# Mutating a minibinder against a Panacea domain protein

The target is the antitoxin SocA-like Panacea domain-containing protein from Williamsoniiplasma, possibly just one domain of it.

Target sequence: MNVEYIKNIISEREEFNSFFELETHDIEKLWFAINQFFIMAKENNFTVYKTHLLKFISILELEYVKEAGNFFTGQKLIKMENGPVPSKFDDFLKEIIKCNKNCNTFPFNVKMVGITEPKAIVEWNNNFETFDIFTSKFQLEIIKASVEIIFEEKTVLNLSNYTHKYKSWITAKMNKEINLFDEIIDEERKKEMEMIYG

Starting minibinder: SPLFSVLQALVNIYLHLKPSLKPEFVDMIISFFQKMDAASKEEQKQVMEDHVEELKKFFEKYGVEYADQYVELVKEKLAQI

Here is the predicted structure of the unmutated complex.
């Protein structure tokens, strides 16, 4: 394994992680959560499309705020017609597909299927390592509960309708960042969180 | 390959380090793989054991958080070789 190869892998991972504008520990939690989603999807013979992955990420962020009164990663979600969208993650997927990069550090592969209405199937890259050390047992429970929502709703239409019921989506302006604090049920906890992060 | 899994684990640890520590850690990664490439089958076990000790000393010297977990992860991947 030569020095240039090692340096290239390091450089690709640096560029990859800097794109999300999140702390490295939060990115690692995100990758661990996505890995859990793909593990459970395989166990349940569930085909993951790009839209399922984006919905999973949005639902996880919102469900965690509801249950914990705190952020899972706190990443930006944008109000779109079909529900909240993790904008940095969506942009990242578009850049990787468009650039046709062969990146061994990329956590999944995308396959385009269909001719008239192309859909992107997403598969986990088994060479991508994740760490569980930044994810608590409680966080893992919320991850799994969020995966079950994807399996129960199944379709893009059902998932869009599911996500339209979140308070943070309802109160946001179209095409603007949703306020994750709006998912906090306890008003005293919401004020506490706004003081910590405000 | 097992060696690739070790590289991925080390790079993932690297991403969590303070910027000031990153150049030294990159040198440790490169040195390990160069020693593995040069080592006979009989020598590789000692190269791996030396690398684990080098990691422990590095993490202790700089007070790296999660040091024990990082060392155990690397040991787990090395055991696959």
């Amino acid at each position: 394994m030569n020095v240039e190869y090692i340096k290239n892998i390091i450089s690709e991972r640096e560029e990859f992680n800097s794109f999300f504008e999140l702390e490295t520990h939060d990115i690692e939690k995100l990758w661990f959560a996505i890995n859990q989603f793909f593990i459970m999807a395989k166990e349940n013979n569930f085909t993951v499309y790009k839209t399922h992955l984006l919905k999973f990420i949005s639902i996880l962020e919102l469900e965690y705020v509801k249950e914990a009164g705190n952020f899972f990663t706190g990443q930006k979600l944008i109000k779109m017609e079909n529900g909240p969208v993790p904008s940095k993650f969506d942009d990242f997927l578009k850049e990787i597909i468009k650039c046709n990069k062969n990146c061994n550090t990329f956590p999944f592969n995308v396959k385009m299927v269909g001719i008239t209405e192309p859909k992107a199937i997403v598969e986990w890259n088994n060479n991508f390592e994740t760490f569980d050390i930044f994810t608590s047992k409680f966080q893992l429970e919320i991850i799994k509960a969020s995966v079950e929502i994807i399996f129960e709703e199944k379709t893009v239409l059902n998932l869009s309708n599911y996500t339209h019921k979140y308070k943070s989506w309802i109160t946001a302006k179209m095409n603007k960042e949703i306020n994750l604090f709006d998912e906090i049920i306890d008003e005293e906890r919401k004020k506490e969180m706004e003081m910590i992060y405000g | 390959s097992p060696l690739f899994s070790v590289l991925q684990a080390l790079v993932n640890i690297y991403l969590h380090l303070k910027p000031s520590l990153k150049p030294e850690f990159v040198d440790m990664i490169i040195s390990f793989f160069q020693k593995m490439d040069a080592a006979s089958k009989e020598e590789q076990k000692q190269v791996m054991e030396d690398h684990v000790e080098e990691l422990k000393k590095f993490f202790e010297k700089y007070g790296v958080e999660y040091a024990d977990q990082y060392v155990e992860l690397v040991k787990e991947k090395l055991a696959q070789i």

Every structure and binding effect here comes from computation, with outcomes judged by an interface score rather than an experiment.

## 1. F4L

F4L is expected to make little difference. In the binder's first helix, leucine touches the same target residues as Phe4: Tyr5, Asn104 and Asn127. The ring appears dispensable, but the starting design remains the parent.

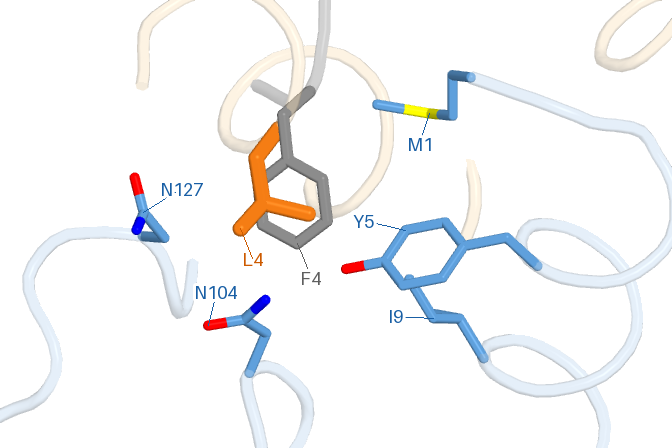
F4L near target Tyr5, Asn104 and Asn127, with the old side chain gray, the new one orange and the target blue. In every panel, a dashed line is a polar contact in that particular model; the discussion ignores those that don't recur across predictions.

## 2. V11F, V26I, I29Y

Together, V11F, V26I and I29Y are expected to hurt badly. In the parent, binder Val11 and Val26 both rest on target Ile10, while binder Ile29 grazes target Ile6. All three replacements are larger, so crowding is plausible, but the complex cannot be modelled reliably enough to tell.

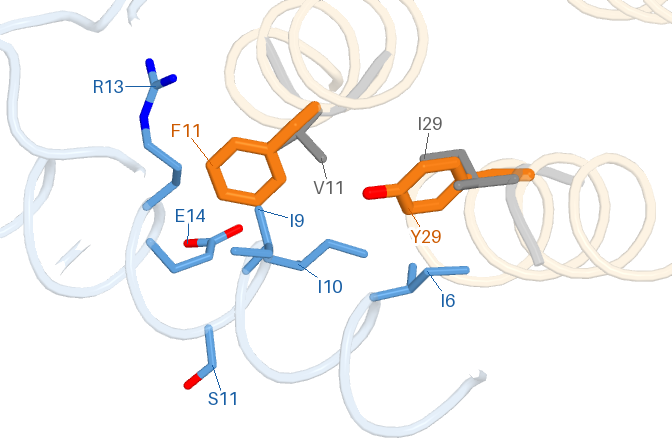
V11F and I29Y overlaid on the parent's pose, near target Ile6, Ile10 and Arg13.

## 3. H16F

H16F is inferior by the score. Phenylalanine keeps this helix 1 position's contacts with target Thr24, His25, Phe131 and Phe134 and adds Glu28, but binder Asn12 loses its hydrogen bond to that glutamate. This partly polar site may prefer histidine's smaller, polar ring.

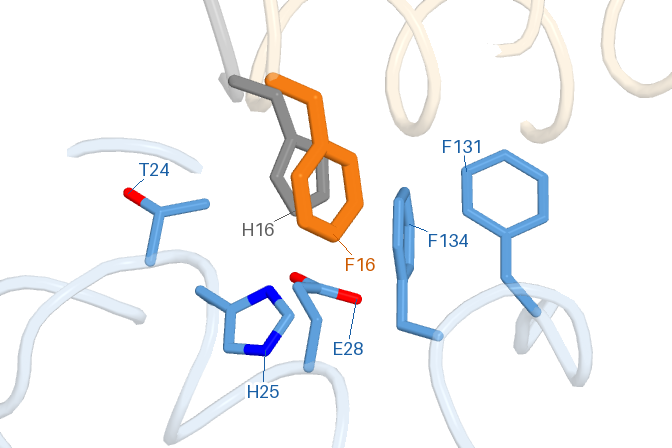
H16F among target Thr24, His25, Glu28, Phe131 and Phe134.

## 4. L21Q

The score is essentially unmoved by L21Q. Neither side chain at this helix 2 position makes steady contact with the target, which probably explains the indifference. The parent keeps Leu21.

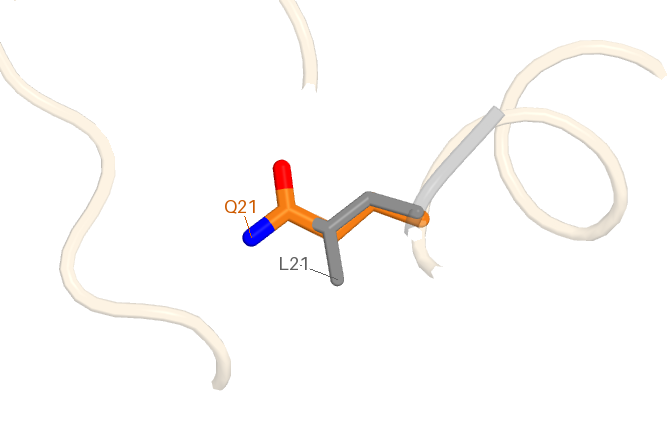
L21Q, with no target residue near enough to show.

## 5. L7Y, I29L, F33Y

Combining L7Y, I29L and F33Y gives a far inferior score. Binder Leu7 nestles against target Met1, Tyr5, Ile6 and Ile9, whereas tyrosine retains only Ile6. In binder helix 2, Leu29 meets target Ile6 and Tyr33 hydrogen-bonds to the backbone of target Met1 and Asn2, while Asp37 loses its bond to Met1. Poorer packing at position 7 is a suspect, though this design cannot isolate it.

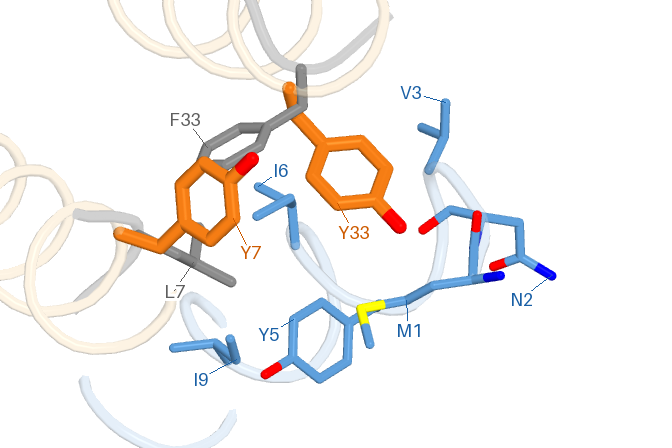
F33Y and L7Y beside target Met1, Asn2, Tyr5, Ile6 and Ile9.

## 6. I13F, Y14N, L15A

I13F, Y14N and L15A are expected to hurt considerably as a set. These helix 1 neighbors all lose packing: position 13 leaves target Phe131, position 14 leaves target Ile10, and Ala15 gives up leucine's contacts with target Arg13 and Glu14. Asn14 still hydrogen-bonds to Glu14, which apparently cannot make up for the combined losses.

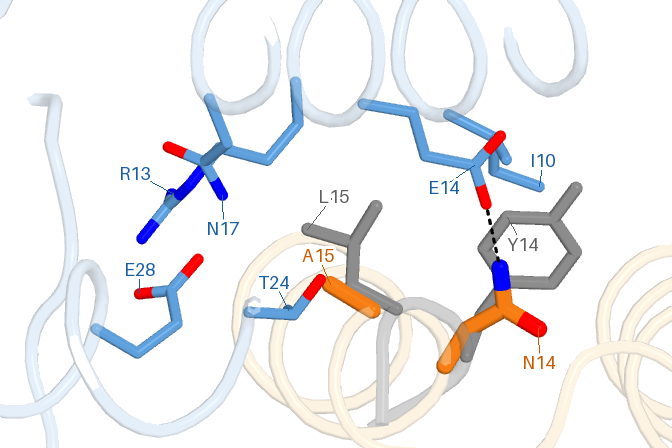
L15A and Y14N near target Ile10, Arg13, Glu14 and Thr24.

## 7. H16Y

By the score, H16Y is much inferior to the parent. Tyrosine reaches target Glu28 but drops Phe131, and binder Asn12 again loses its bond to Glu28. Since a hydroxyl offers no rescue, histidine's compact shape may matter as well as its polarity.

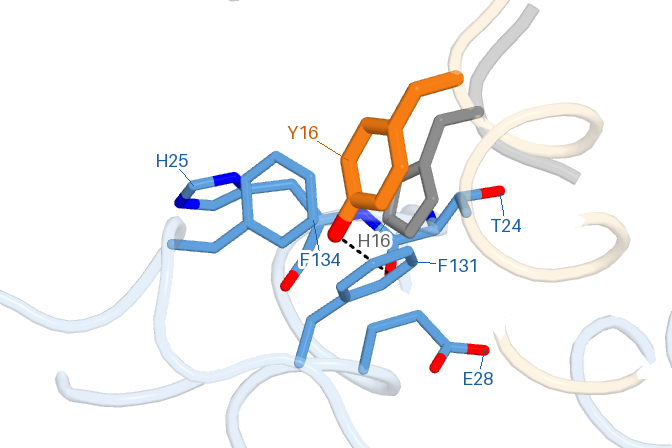
H16Y with target Thr24, His25, Glu28, Phe131 and Phe134.

## 8. Y66F

Y66F is expected to neither help nor hurt. This binder loop residue leans on target Ile133 and Phe134 with or without its hydroxyl, suggesting that the ring does the work. Tyr66 stays.

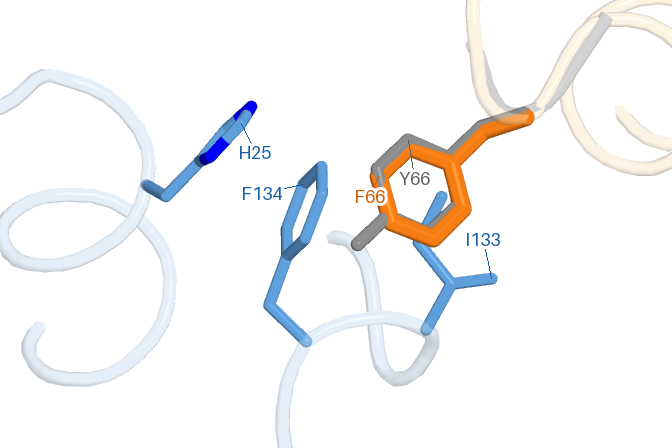
Y66F next to target Ile133 and Phe134.

## 9. Q8R, A9E, Q34D

The design carrying Q8R, A9E and Q34D is far inferior by the score. In binder helix 1, Arg8 turns glutamine's contact with target Glu129 into a salt bridge, but Glu9 puts a negative charge near that same glutamate. In helix 2, Asp34 loses a faint contact with target Val3. Repulsion may outweigh the new bridge, although the individual effects are unknown.

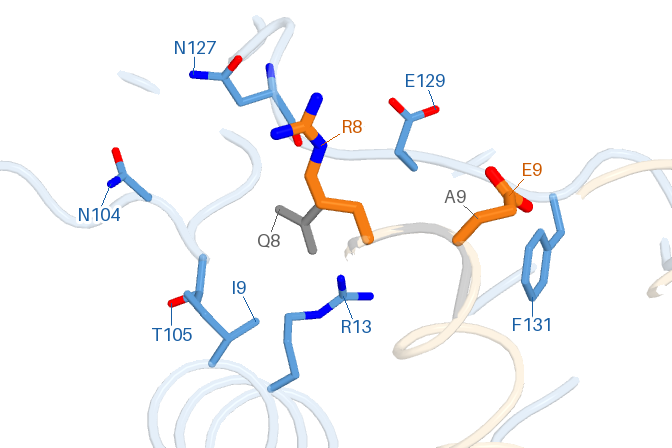
Q8R and A9E near target Asn127, Glu129 and Phe131.

## 10. N12F

N12F is expected to help greatly, and this design becomes the parent. Binder Asn12, in helix 1, hydrogen-bonds to target Arg13 and Glu28 and touches Phe131. Phenylalanine gives up both bonds and lies against target Glu28, Phe131, Ile133 and Phe134.

The likely reason is that covering this hydrophobic cluster is worth more than the hydrogen bonds, whose partners can also be satisfied by water.

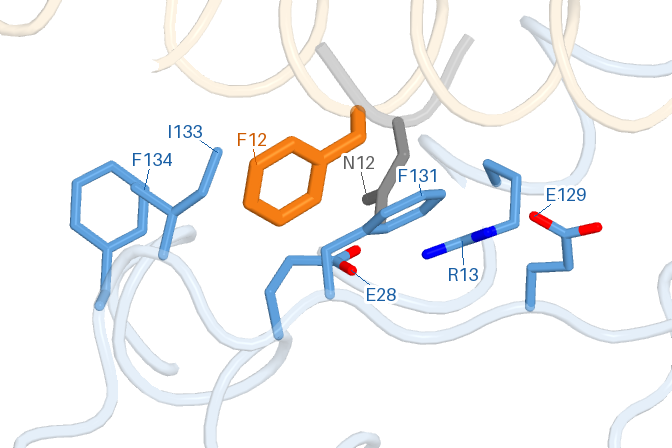
N12F among target Arg13, Glu28, Phe131, Ile133 and Phe134.

## 11. I13V, Y14L, Q46K

With I13V, Y14L and Q46K, the design is superior by the score, and all three carry into the new parent. Binder Leu14 keeps tyrosine's contact with target Ile10 but no longer touches or hydrogen-bonds to Glu14. Binder positions 13 and 46, the latter in helix 3, have no steady target contact before or after.

Elsewhere, binder Ser5, Leu15 and Ile30 pick up target Glu129, Thr24 and Ile6, respectively, while a couple of other contacts lapse. The helices may settle more favorably, but no single mutation can take the credit.

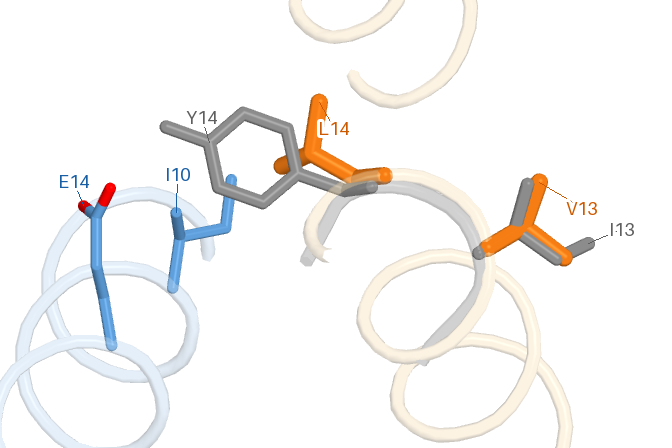
Y14L and I13V, shown with target Ile10 and Glu14.

## 12. L73R

L73R is expected to hurt substantially. From binder helix 4, arginine still touches target Phe131 and adds a salt bridge to Asp132. However, binder Leu15 loses its packing and backbone hydrogen bond with target Thr24. A long, charged side chain beside the hydrophobic cluster may unsettle the fit.

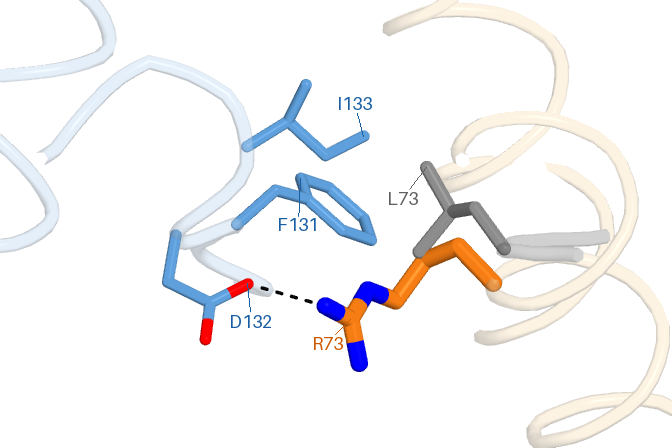
L73R beside target Phe131, Asp132 and Ile133.

## 13. L7Y

On its own, L7Y is markedly inferior by the score. Tyrosine keeps leucine's contacts with target Met1, Ile6 and Ile9, even adding a hydrogen bond to the Ile6 backbone. Yet binder Phe4, Ser5 and Val11 lose target Ile9, Glu129 and Ile10, respectively. The larger ring probably disturbs how helix 1 sits, consistent with design 5.

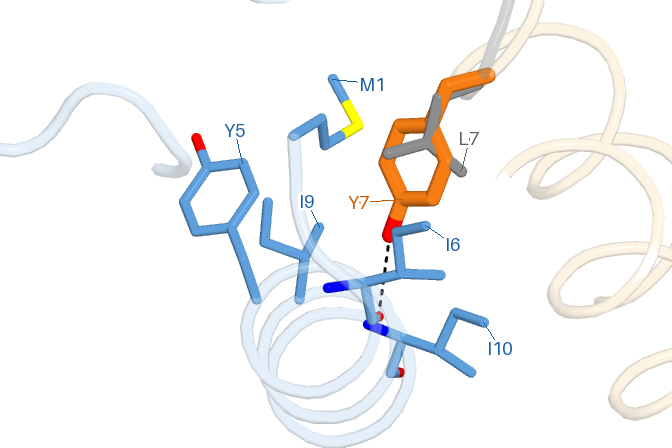
L7Y among target Met1, Ile6, Ile9 and Ile10.

## 14. L15M

L15M scores about level with the parent and is not kept. Methionine preserves the binder's packing against target Arg13 and Glu14 and its backbone bond to Thr24, though packing on Thr24 lapses. Either nonpolar side chain seems adequate here.

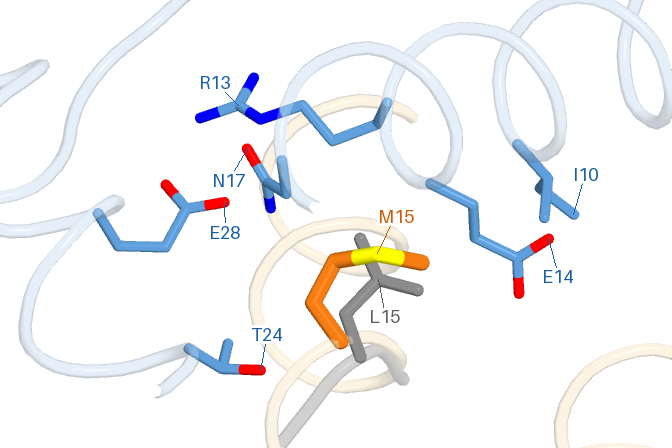
L15M near target Arg13, Glu14 and Thr24.

## 15. H16F

In the current parent, H16F is expected to hurt severely. Binder His16 contacts target Thr24, His25, Glu28 and Phe134, but the binder shifts and phenylalanine holds none of them. Binder Leu15 also loses its bond to Thr24. With Asn12 already gone, its lost hydrogen bond cannot be the whole explanation for the preference for histidine.

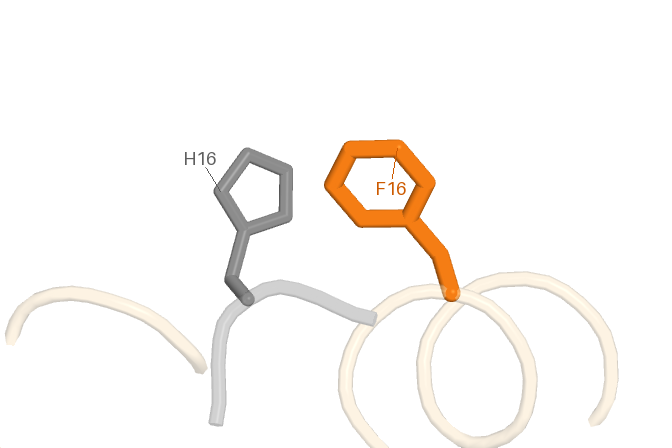
H16F with the parent binder overlaid on the new pose, and no target residue within drawing range.

## 16. F4L

Repeating F4L leaves the score about where it was. Binder Phe4 now touches target Tyr5, Ile9 and Asn127, and leucine retains only Tyr5. The other contacts seem to contribute little, and the parent is unchanged.

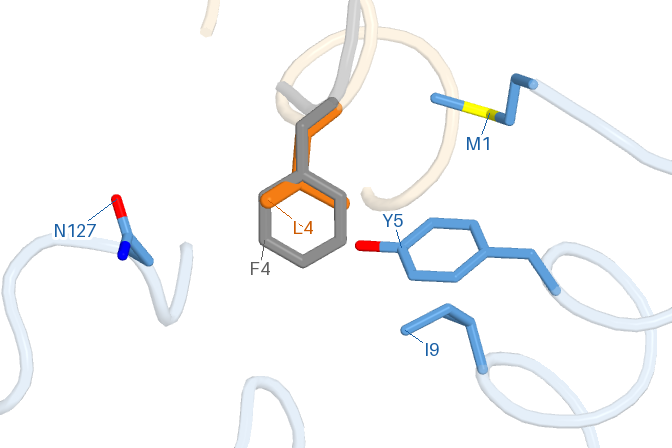
F4L near target Tyr5, Ile9 and Asn127.

## 17. L7Y, F33H, Y66L

L7Y, F33H and Y66L together are expected to hurt heavily. In the parent, binder Leu7 and Phe33 share target Met1 and Ile6, and binder Tyr66 touches target Phe134. No trustworthy arrangement emerges for the mutant, so its contacts offer no explanation. L7Y is costly alone, leaving the other two mutations' effects unresolved.

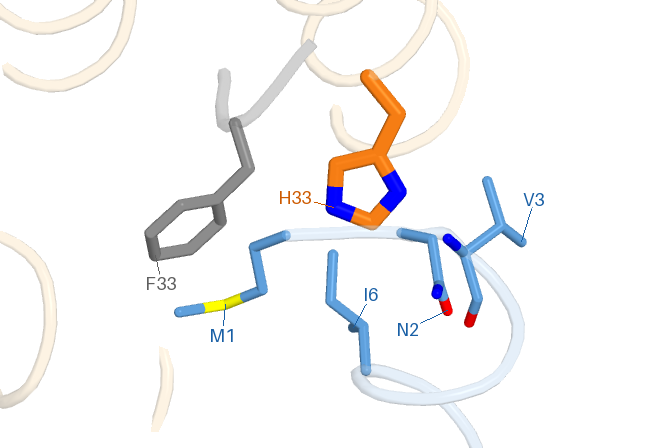
F33H overlaid on the parent's pose, near target Met1 and Ile6.

## 18. F12E, L14M, D37S

The score rates F12E, L14M and D37S, taken together, as far inferior. Binder Glu12 forms a salt bridge with target Arg13, but abandons Ile133 and Phe134 and sits near the like-charged Glu28. Binder Met14 trades target Ile10 for Glu14, and Ser37 loses aspartate's bond to the target Met1 backbone. Given design 10, removing Phe12 is probably a major cause.

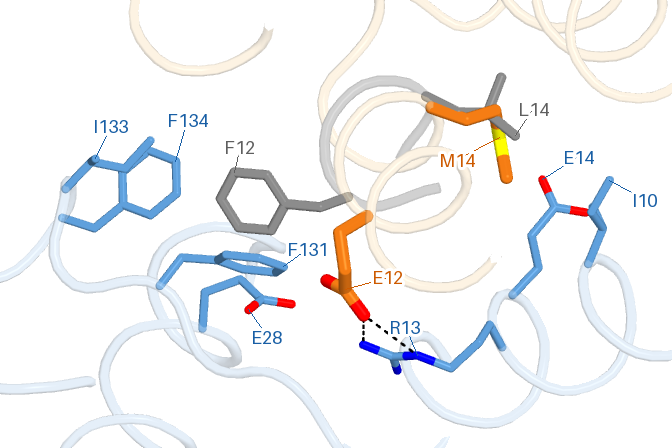
F12E and L14M with target Ile10, Arg13, Glu28, Phe131, Ile133 and Phe134.

## What the predictions favor

Design 11 is the best overall, carrying N12F, I13V, Y14L and Q46K. It is far superior to the start by the score, with a confidently predicted interface.

Final sequence: SPLFSVLQALVFVLLHLKPSLKPEFVDMIISFFQKMDAASKEEQKKVMEDHVEELKKFFEKYGVEYADQYVELVKEKLAQI

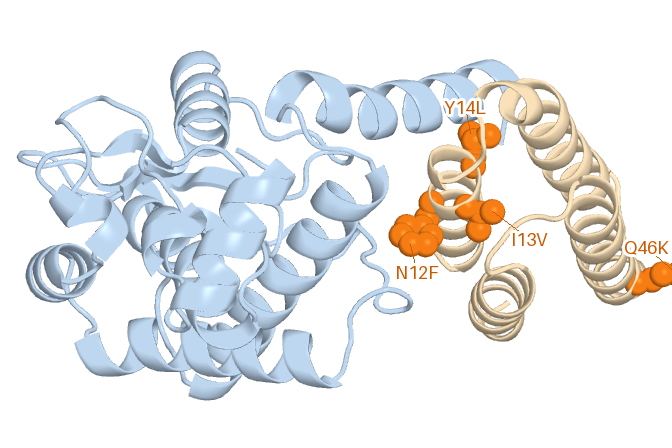
The final complex, with the target pale blue, the binder pale orange and the mutated side chains as orange spheres.

The predictions favor covering two hydrophobic areas of the target. At Phe131, Ile133 and Phe134, the clearest gain comes from an aromatic residue at binder position 12, flanked by Tyr66, Tyr70 and Leu73. At target Met1, Ile6, Ile9 and Ile10, binder Leu7 is preferred to tyrosine, and works alongside nonpolar Val11, Leu14, Val26, Ile30 and Phe33.

Binder position 16 favors histidine against target Thr24, His25 and Glu28. There is more freedom at binder positions 4 (Phe or Leu), 15 (Leu or Met) and 66 (Tyr or Phe). Binder Lys22 and Lys77 form salt bridges with target Glu14 and Glu129, though neither is tested by mutation.

The predictions argue against tyrosine at binder position 7, larger rings at 16 and arginine at 73, and more tentatively against acidic residues near target Glu28 or Glu129. On this surface, a new hydrogen bond or salt bridge is not expected to pay for disturbed packing.